# Designing a minibinder against a Bacteroidota ATPase

A phenylalanine juts from a helix of the target, an ATPase from a Bacteroidota bacterium, and the helices of a 68-residue minibinder gather around it. Every structure and outcome here is computed, with no binding measurement behind it.

Target sequence: MGTIKQEHFIKAPAEDIYNALVNPFAIELWSGYPARMSEEEGSEFEIWEGDIAGRNLKFEKNRMIQQEWYFGEQEESSVVTIWLYKEKKGTRIKLEHTHVPDSEMEEMEKGWKRYYFDALKHYFEE

Starting binder: MEELIREAERRFGARIADSLLRLMARYRRTHPSARDLSDDELYEVARRRGREFAEAYGEFRGFRRRRR

In silico complex, binder last:
Amino acid sequence: MGTIKQEHFIKAPAEDIYNALVNPFAIELWSGYPARMSEEEGSEFEIWEGDIAGRNLKFEKNRMIQQEWYFGEQEESSVVTIWLYKEKKGTRIKLEHTHVPDSEMEEMEKGWKRYYFDALKHYFEE
Amino acid sequence: MEELIREAERRFGARIADSLLRLMARYRRTHPSARDLSDDELYEVARRRGREFAEAYGEFRGFRRRRR
């Protein structure tokens, strides 16, 4: 089990980025795929046609989202936390993803950058 | 007609509908070709563009999940 940590910067307000992560209609805008999502602690979610699924754990409006991501049979829950820090020209984003299976670390690290955050950047900046 | 926004409000409430409107208004400001599109048309254009971005790289294979 390993932990992924990444930092990204997107030229958009933290409120807009937060809403893009919790609004199911907005998730479809930047991901291109229907999503099941709600800003409710304990609610389950699915994005990218179920390729990613989990349960929402905690929200801090415009500042933090925390989710459990489902990875098969594991002893420890895999937890994703995304923090948003407002800056002058945009938002600094910090990702922590715990309890990732060692065999999946490299692919998951690449996926976060290329599929998640690059897609958000594409929607907001391009 | 603006069926998308009415559906969002009816099914998920005013906060979800308002945040979607805000995001689409931002999209119009950064994409002049979308300026005169209806909300429904804009949503489809933006969604298709996002889908094309994802498919151009084939990148979903880098994410794994298993059902609970």

Each step edits the parent, the best design so far. Edited residues belong to the binder, and the partners they touch belong to the target.

## Around target Phe25 and Leu29

Problem: Binder Leu23 rests against target Asp16, Asn19, Ala20 and Phe124, while Arg65 grazes Asp51. What does Leu23Thr + Arg65Lys do?

Solution: It is predicted to destabilize the complex greatly. Thr23 only brushes Leu29 and Tyr123, and Lys65 has no steady partner. Threonine is probably too short and polar to fill leucine's place.

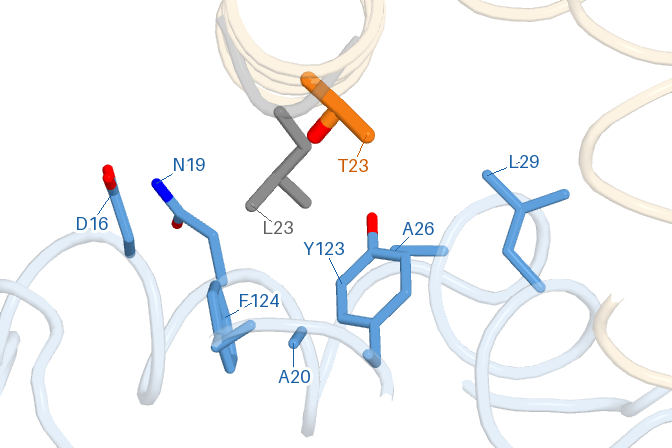
Leu23Thr near target Asp16, Ala20 and Phe124, with the old side chain gray, the new one orange and target residues blue. Throughout, dashed lines are the polar contacts of just the one model drawn; a bond that most other predictions lack is treated as absent in the text.

Problem: Binder Leu20 and Tyr43 both meet target Phe25. Tyr43 also touches Leu29 and hydrogen-bonds to Glu28 and the Phe25 backbone. How does Leu20Val + Tyr43Arg fare?

Solution: Strong destabilization is predicted, and the binder cannot be placed reliably. Shrinking one nonpolar side chain and putting a charge in place of a ring may undo the enclosure around Phe25.

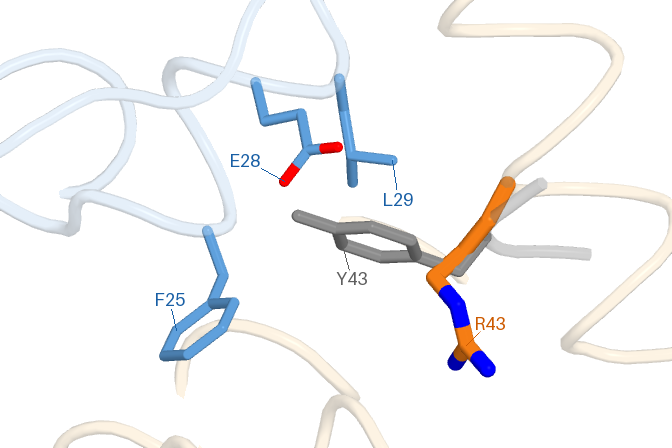
Tyr43Arg with target Phe25, Glu28 and Leu29.

Problem: Binder Ala8 touches target Phe25, Gly50 skims the stretch from Leu29 to Gly32, and Glu59 hardly reaches Tyr115. What follows from Ala8Asn + Gly50Ala + Glu59Leu?

Solution: These edits are predicted to destabilize the complex. Asn8 stays on Phe25, Ala50 meets Trp30 and Ser31, and Leu59 meets Trp48 and Tyr115. The added contacts do not explain the result.

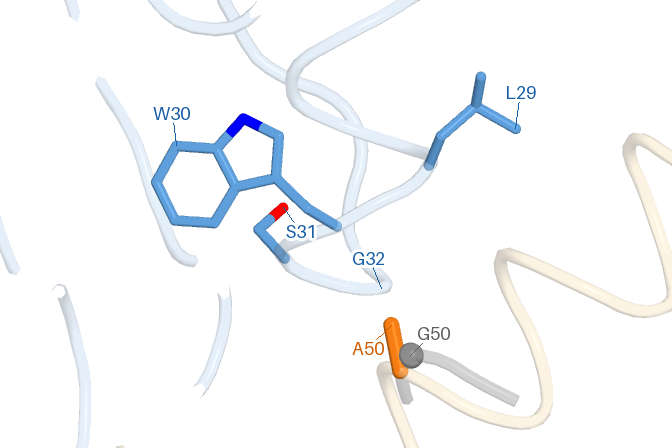
Gly50Ala beside target Leu29, Trp30, Ser31 and Gly32.

Problem: Binder Phe12 covers target Pro24 and Phe25. Arg26 bonds to the Lys11 backbone and touches Ala12 and Phe124, while Tyr43 bonds to Phe25 and Glu28. What about Phe12Tyr + Arg26Pro + Tyr43Phe?

Solution: The predicted complex is far less stable. Tyr12 keeps only Phe25, Pro26 loses contact, and Phe43 touches Phe25 and Leu29 without hydrogen bonds. The missing hydroxyl and a proline disturbing the second helix are both plausible causes.

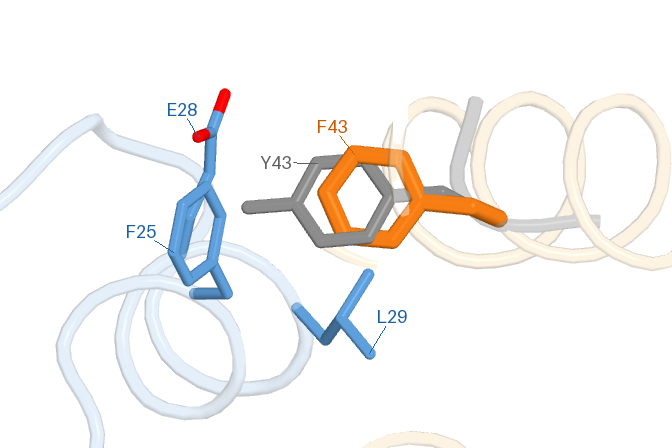
Tyr43Phe against target Phe25, Glu28 and Leu29.

## The target's Asp16 edge and His122 helix

Problem: Binder Arg26 spans target Lys11, Ala12 and Phe124, Glu55 hydrogen-bonds to Tyr33, and Arg65 brushes Asp51. What comes of Arg26Tyr + Glu55Arg + Arg65Met?

Solution: This step is predicted to destabilize the complex sharply. Tyr26 keeps arginine's contacts and adds Pro13, Met65 has no lasting partner, and Arg55 only grazes Tyr33. Losing the carboxylate that accepts Tyr33's hydrogen bond may contribute.

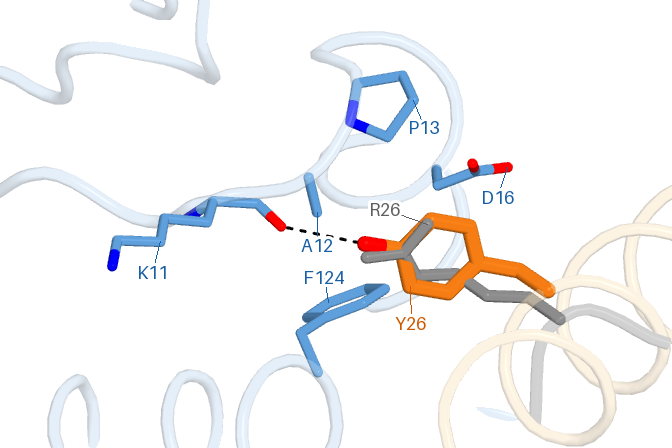
Arg26Tyr near target Lys11, Ala12, Pro13 and Phe124.

Problem: Binder Arg22 forms salt bridges with target Glu15 and Asp16, while Arg65 scarcely meets Asp51. How does the complex respond to Arg22Ser + Arg65Tyr?

Solution: A large destabilization is predicted. Tyr65 finds Phe71, but Ser22 hardly reaches Asp16, and binder Tyr43 lets go of Glu28. The acidic edge probably prefers a long, positive side chain.

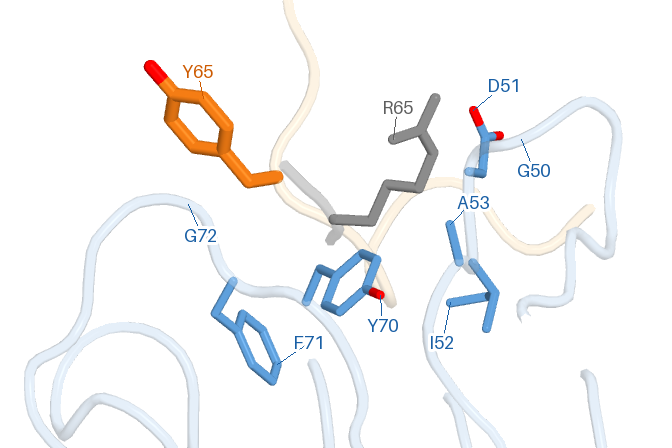
Arg65Tyr near target Asp51, Tyr70 and Phe71.

Problem: Binder Glu7 has no steady partner, Ser19 touches target Asn19 and bonds to Asn23, and Phe53 lies on Asp118, Ala119 and His122. What does Glu7Leu + Ser19Gln + Phe53Trp do?

Solution: It is predicted to stabilize the complex, and this design becomes the parent. Leu7 reaches Phe25, Gln19 bonds to both asparagines, and Trp53 keeps the old packing while bonding to the Arg114 backbone. Glutamine's reach, the indole NH and the added nonpolar contact could each help.

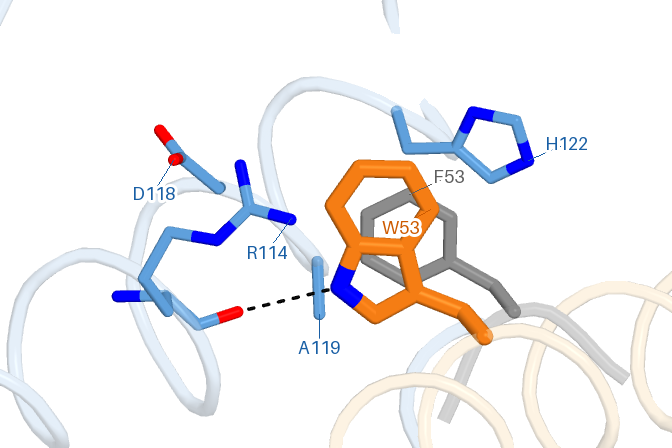
Phe53Trp with target Arg114, Asp118, Ala119 and His122.

## The target's Ile52 pocket and the polar contacts

Problem: Binder Tyr43 holds target Phe25, Glu28 and Leu29. Phe63 sits in a pocket of Trp48, Ile52, Trp69, Met108, Gly111 and Tyr115, and Arg64 leans on Asp51. What about Tyr43Arg + Phe63Ile + Arg64Ser?

Solution: Destabilization is predicted. Arg43 forms a salt bridge with Glu28 but loses Phe25, while Ile63 and Ser64 merely skim Asp51. The new charge pair apparently cannot make up for the lost aromatic packing.

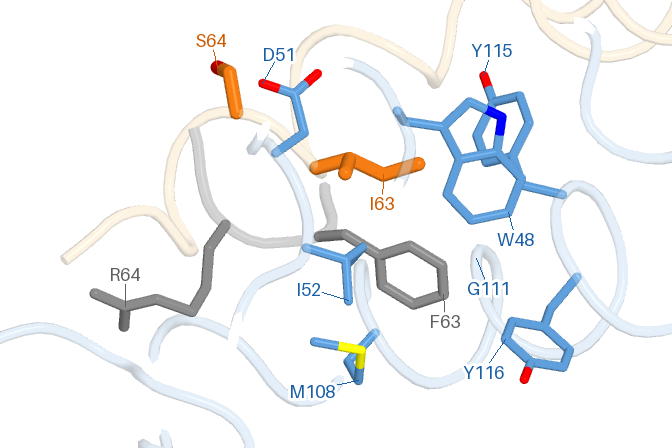
Phe63Ile + Arg64Ser near target Trp48, Asp51, Ile52 and Met108.

Problem: Binder Thr30 grazes target Phe124, Arg61 grazes Tyr115, and Phe63 occupies the pocket. How does Thr30Ala + Arg61Val + Phe63Tyr fare?

Solution: Together they are predicted to destabilize the complex. Ala30 has no partner, Val61 brushes the pocket's rim, and Tyr63 sits loosely outside, near Asp51 and Phe71. Burying a hydroxyl in this nonpolar pocket may be costly.

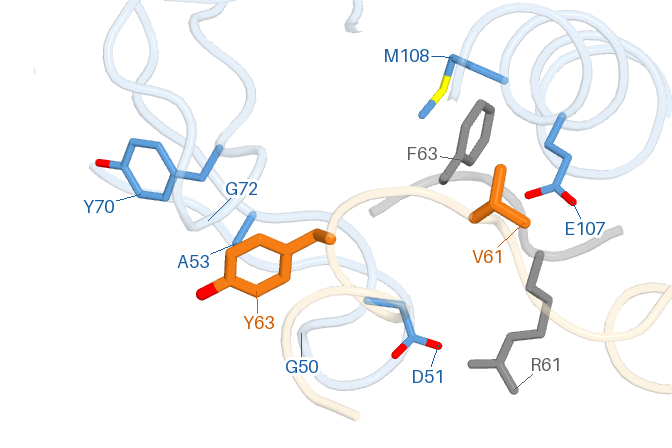
Phe63Tyr + Arg61Val near target Asp51, Tyr70 and Met108, with the old binder laid onto the new pose.

Problem: Binder Gln19 bonds to target Asn19 and Asn23, Arg26 to Asp16 and the Lys11 backbone, and Tyr57 rests on Arg114. What follows from Gln19Ser + Arg26Leu + Tyr57Asp?

Solution: The complex is predicted to be greatly destabilized. Ser19 loses the Asn19 bond, Leu26 only rests against Asp16 and Phe124, and Asp57 makes a backbone bond to Arg114. Binder Tyr43 and Arg49 also lose hydrogen bonds, so a net loss of polar contacts may be responsible.

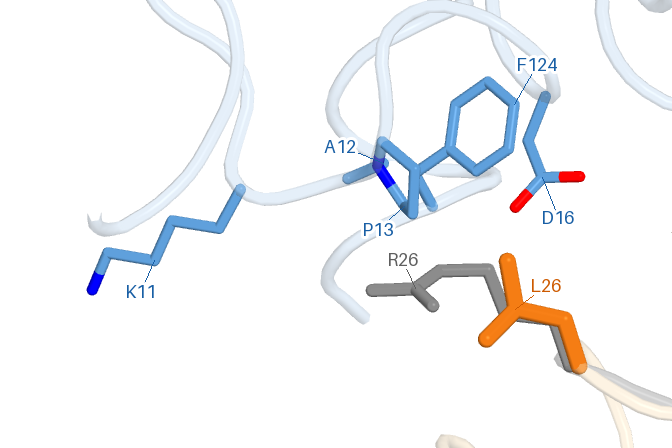
Arg26Leu near target Lys11, Asp16 and Phe124.

Problem: On the binder's fourth helix, Glu59 lacks a steady partner and Phe63 sits between target Ile52 and Met108. What comes of Glu59Asp + Phe63Trp?

Solution: The pair is predicted to stabilize the complex and is carried forward. Asp59 hydrogen-bonds to Tyr33 and touches Trp48, while Trp63 meets Ile52, Phe71, Glu104 and Met108. A better-placed carboxylate, a broader ring or both may account for the gain.

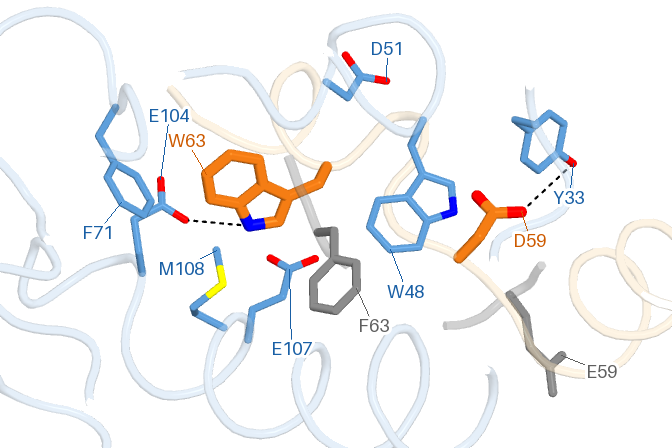
Phe63Trp + Glu59Asp near target Tyr33, Trp48, Phe71 and Met108, with the old binder laid onto the new pose.

Problem: Binder Ile16 touches target Asn23 and Phe25, Tyr43 holds Phe25 and Leu29, and Arg51 lies along Gly32 and Tyr33. What does Ile16Ala + Tyr43Lys + Arg51His do?

Solution: It is predicted to destabilize the complex severely. Ala16 keeps only its backbone bond to Asn23, and Lys43 trades Phe25 for a Glu28 salt bridge. His51 retains arginine's neighbours, so uncovering Phe25 seems the likelier cause.

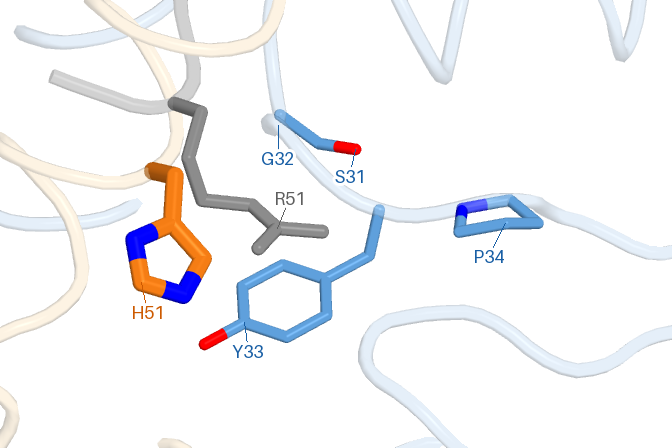
Arg51His beside target Gly32, Tyr33 and Pro34.

Problem: Binder Tyr43 bonds to the target's Phe25 backbone, Arg47 rests on Glu28, and Trp63 contacts Ile52, Phe71 and Met108. What about Tyr43Phe + Arg47Met + Trp63Phe?

Solution: Strong destabilization is predicted. Phe43 loses steady contact, Met47 moves to Leu29, and Phe63 keeps similar partners with a smaller ring. Tyrosine's hydroxyl may hold position 43 in place, though this step does not isolate it.

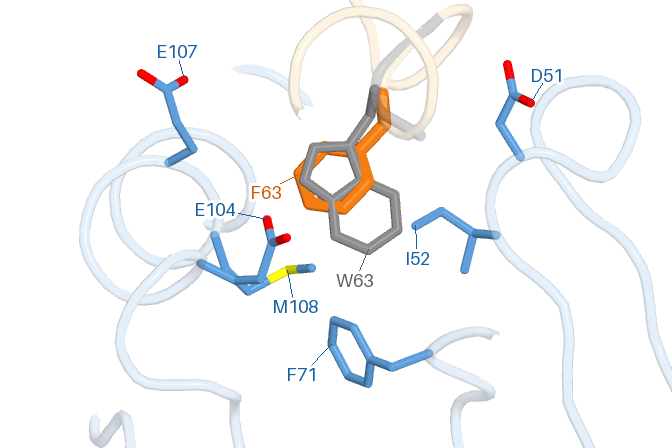
Trp63Phe among target Ile52, Phe71 and Met108.

## Around target Tyr123 and Phe124

Problem: Binder Arg26 bonds to the backbones of target Lys11 and Phe124, Thr30 has no steady partner, and Tyr57 makes a backbone bond to Arg114. How does Arg26Leu + Thr30Arg + Tyr57Asp fare?

Solution: Predicted to stabilize the complex, these edits enter the parent. The binder shifts, with Leu26 on Asp16, Arg30 bonded to the Tyr123 and Phe124 backbones, and Asp57 bonded to Tyr115. Arginine plausibly suits the free carbonyls at this helix end. The other two edits fare badly alongside Gln19Ser in an earlier parent, so context appears to matter.

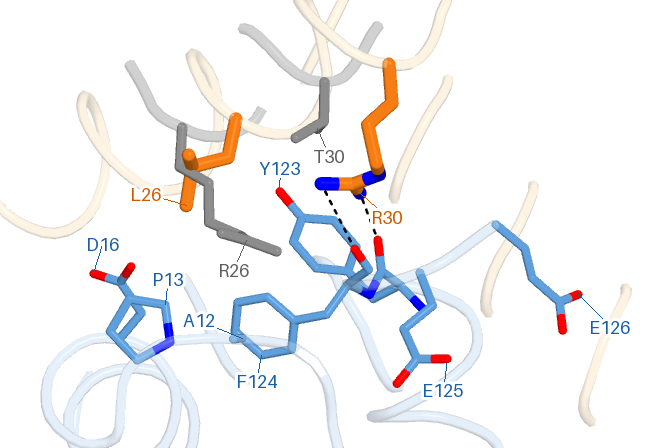
Arg26Leu + Thr30Arg near target Asp16, Tyr123 and Phe124.

Problem: Binder Arg15 pairs with target Glu39, Arg30 caps the helix at Tyr123 and Phe124, and Arg64 pairs with Glu49 and Asp51. What follows from Arg15Lys + Arg30Lys + Arg64Glu?

Solution: This combination is predicted to destabilize the complex. Lys15 and Glu64 lose their partners, and Lys30 touches Phe124 without bonding. Lysine probably cannot match arginine's spread of hydrogen-bond donors, and the acidic loop may repel Glu64.

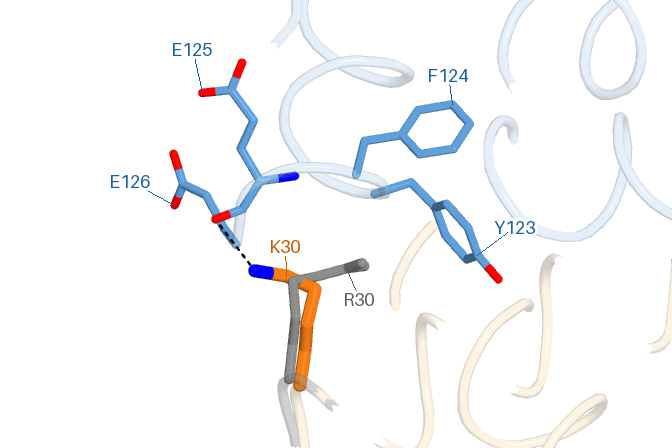
Arg30Lys beside target Tyr123, Phe124 and Glu126.

Problem: Binder Tyr27 leans on target Tyr123 and Arg51 on Gly32 and Tyr33. Trp63 now fills the pocket, reaching Trp48, Trp69, Trp112 and Tyr116. What comes of Tyr27Trp + Arg51His + Trp63Tyr?

Solution: A large destabilization is predicted, with a shift in pose. Trp27 hardly meets Tyr123, His51 preserves the old contacts, and Tyr63 lies on Phe71 and Met108, bonding to Glu104. Again, tyrosine seems to prefer the rim to the nonpolar interior.

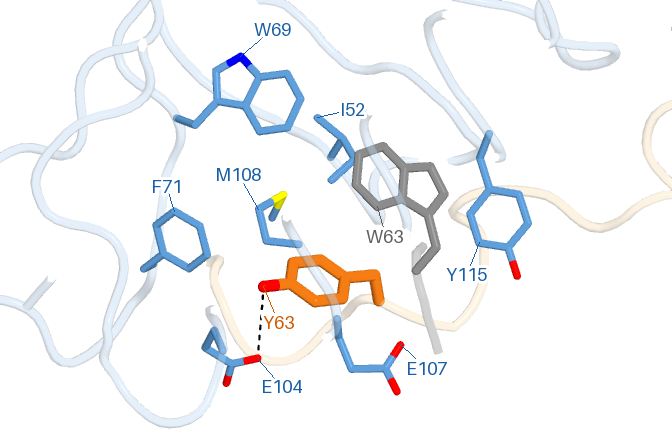
Trp63Tyr with target Ile52, Trp69, Phe71, Glu104 and Met108.

Problem: Binder Leu23 nestles against target Asp16, Ala20 and Phe124, Phe60 meets Tyr33, Trp48 and Tyr115, and Arg66 has no steady partner. What does Leu23Glu + Phe60Trp + Arg66Asn do?

Solution: It is predicted to destabilize the complex greatly. Glu23 moves to Ala26 and Tyr123, and nearby binder Ile16 and Gln19 lose hydrogen bonds. Trp60 keeps its packing and bonds to Tyr33, while Asn66 stays free. A charge in leucine's largely nonpolar site, beside Asp16, is the likeliest cause.

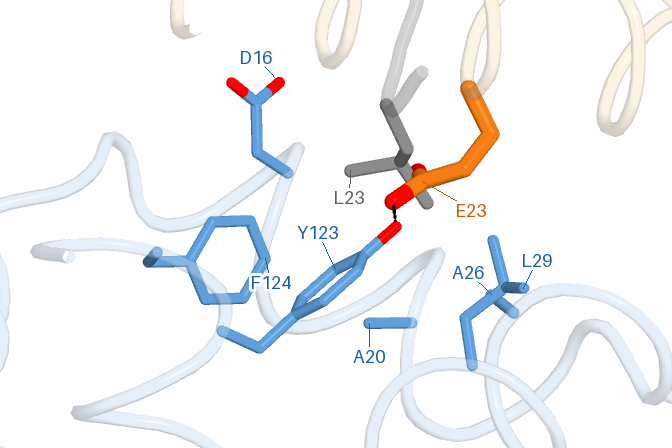
Leu23Glu among target Asp16, Ala26, Tyr123 and Phe124.

## The whole interface

The best design carries Glu7Leu + Ser19Gln + Arg26Leu + Thr30Arg + Phe53Trp + Tyr57Asp + Glu59Asp + Phe63Trp. It is predicted to form a far more stable complex than the starting binder, with a confidently modelled interface.

Final binder: MEELIRLAERRFGARIADQLLRLMALYRRRHPSARDLSDDELYEVARRRGREWAEADGDFRGWRRRRR

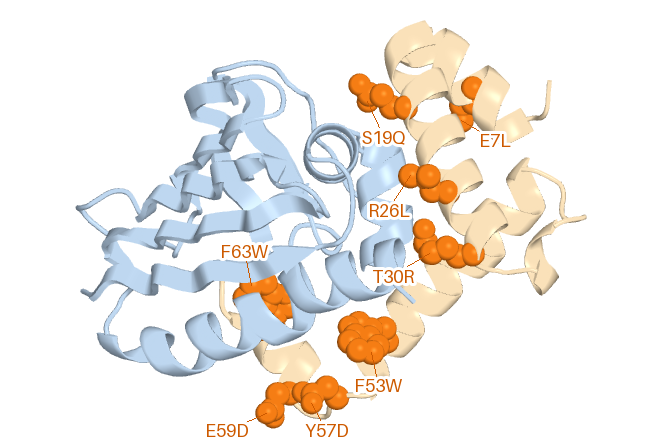
The final complex, with the target pale blue, the binder pale orange and side chains that differ from the start as orange spheres.

Because the edits come in groups, preferences at single positions are inferences. The predictions favor a nonpolar enclosure of target Phe25, including binder Phe12, Ile16 and Leu20, with Tyr43 supplying both a ring and a hydroxyl. They also favor binder Leu23 against target Ala20 and Phe124, Trp53 along the His122 helix, and Trp63 in the Ile52 pocket.

Around these anchors, they favor arginines at binder positions 15, 22 and 64 facing acidic residues, and at 30 facing backbone carbonyls. Binder Gln19, Glu55 and Asp57 supply hydrogen bonds to the target's asparagines and tyrosines.

They disfavor designs with a polar residue at binder position 23, proline within the second helix, arginine, lysine or phenylalanine at 43, or tyrosine or isoleucine at 63.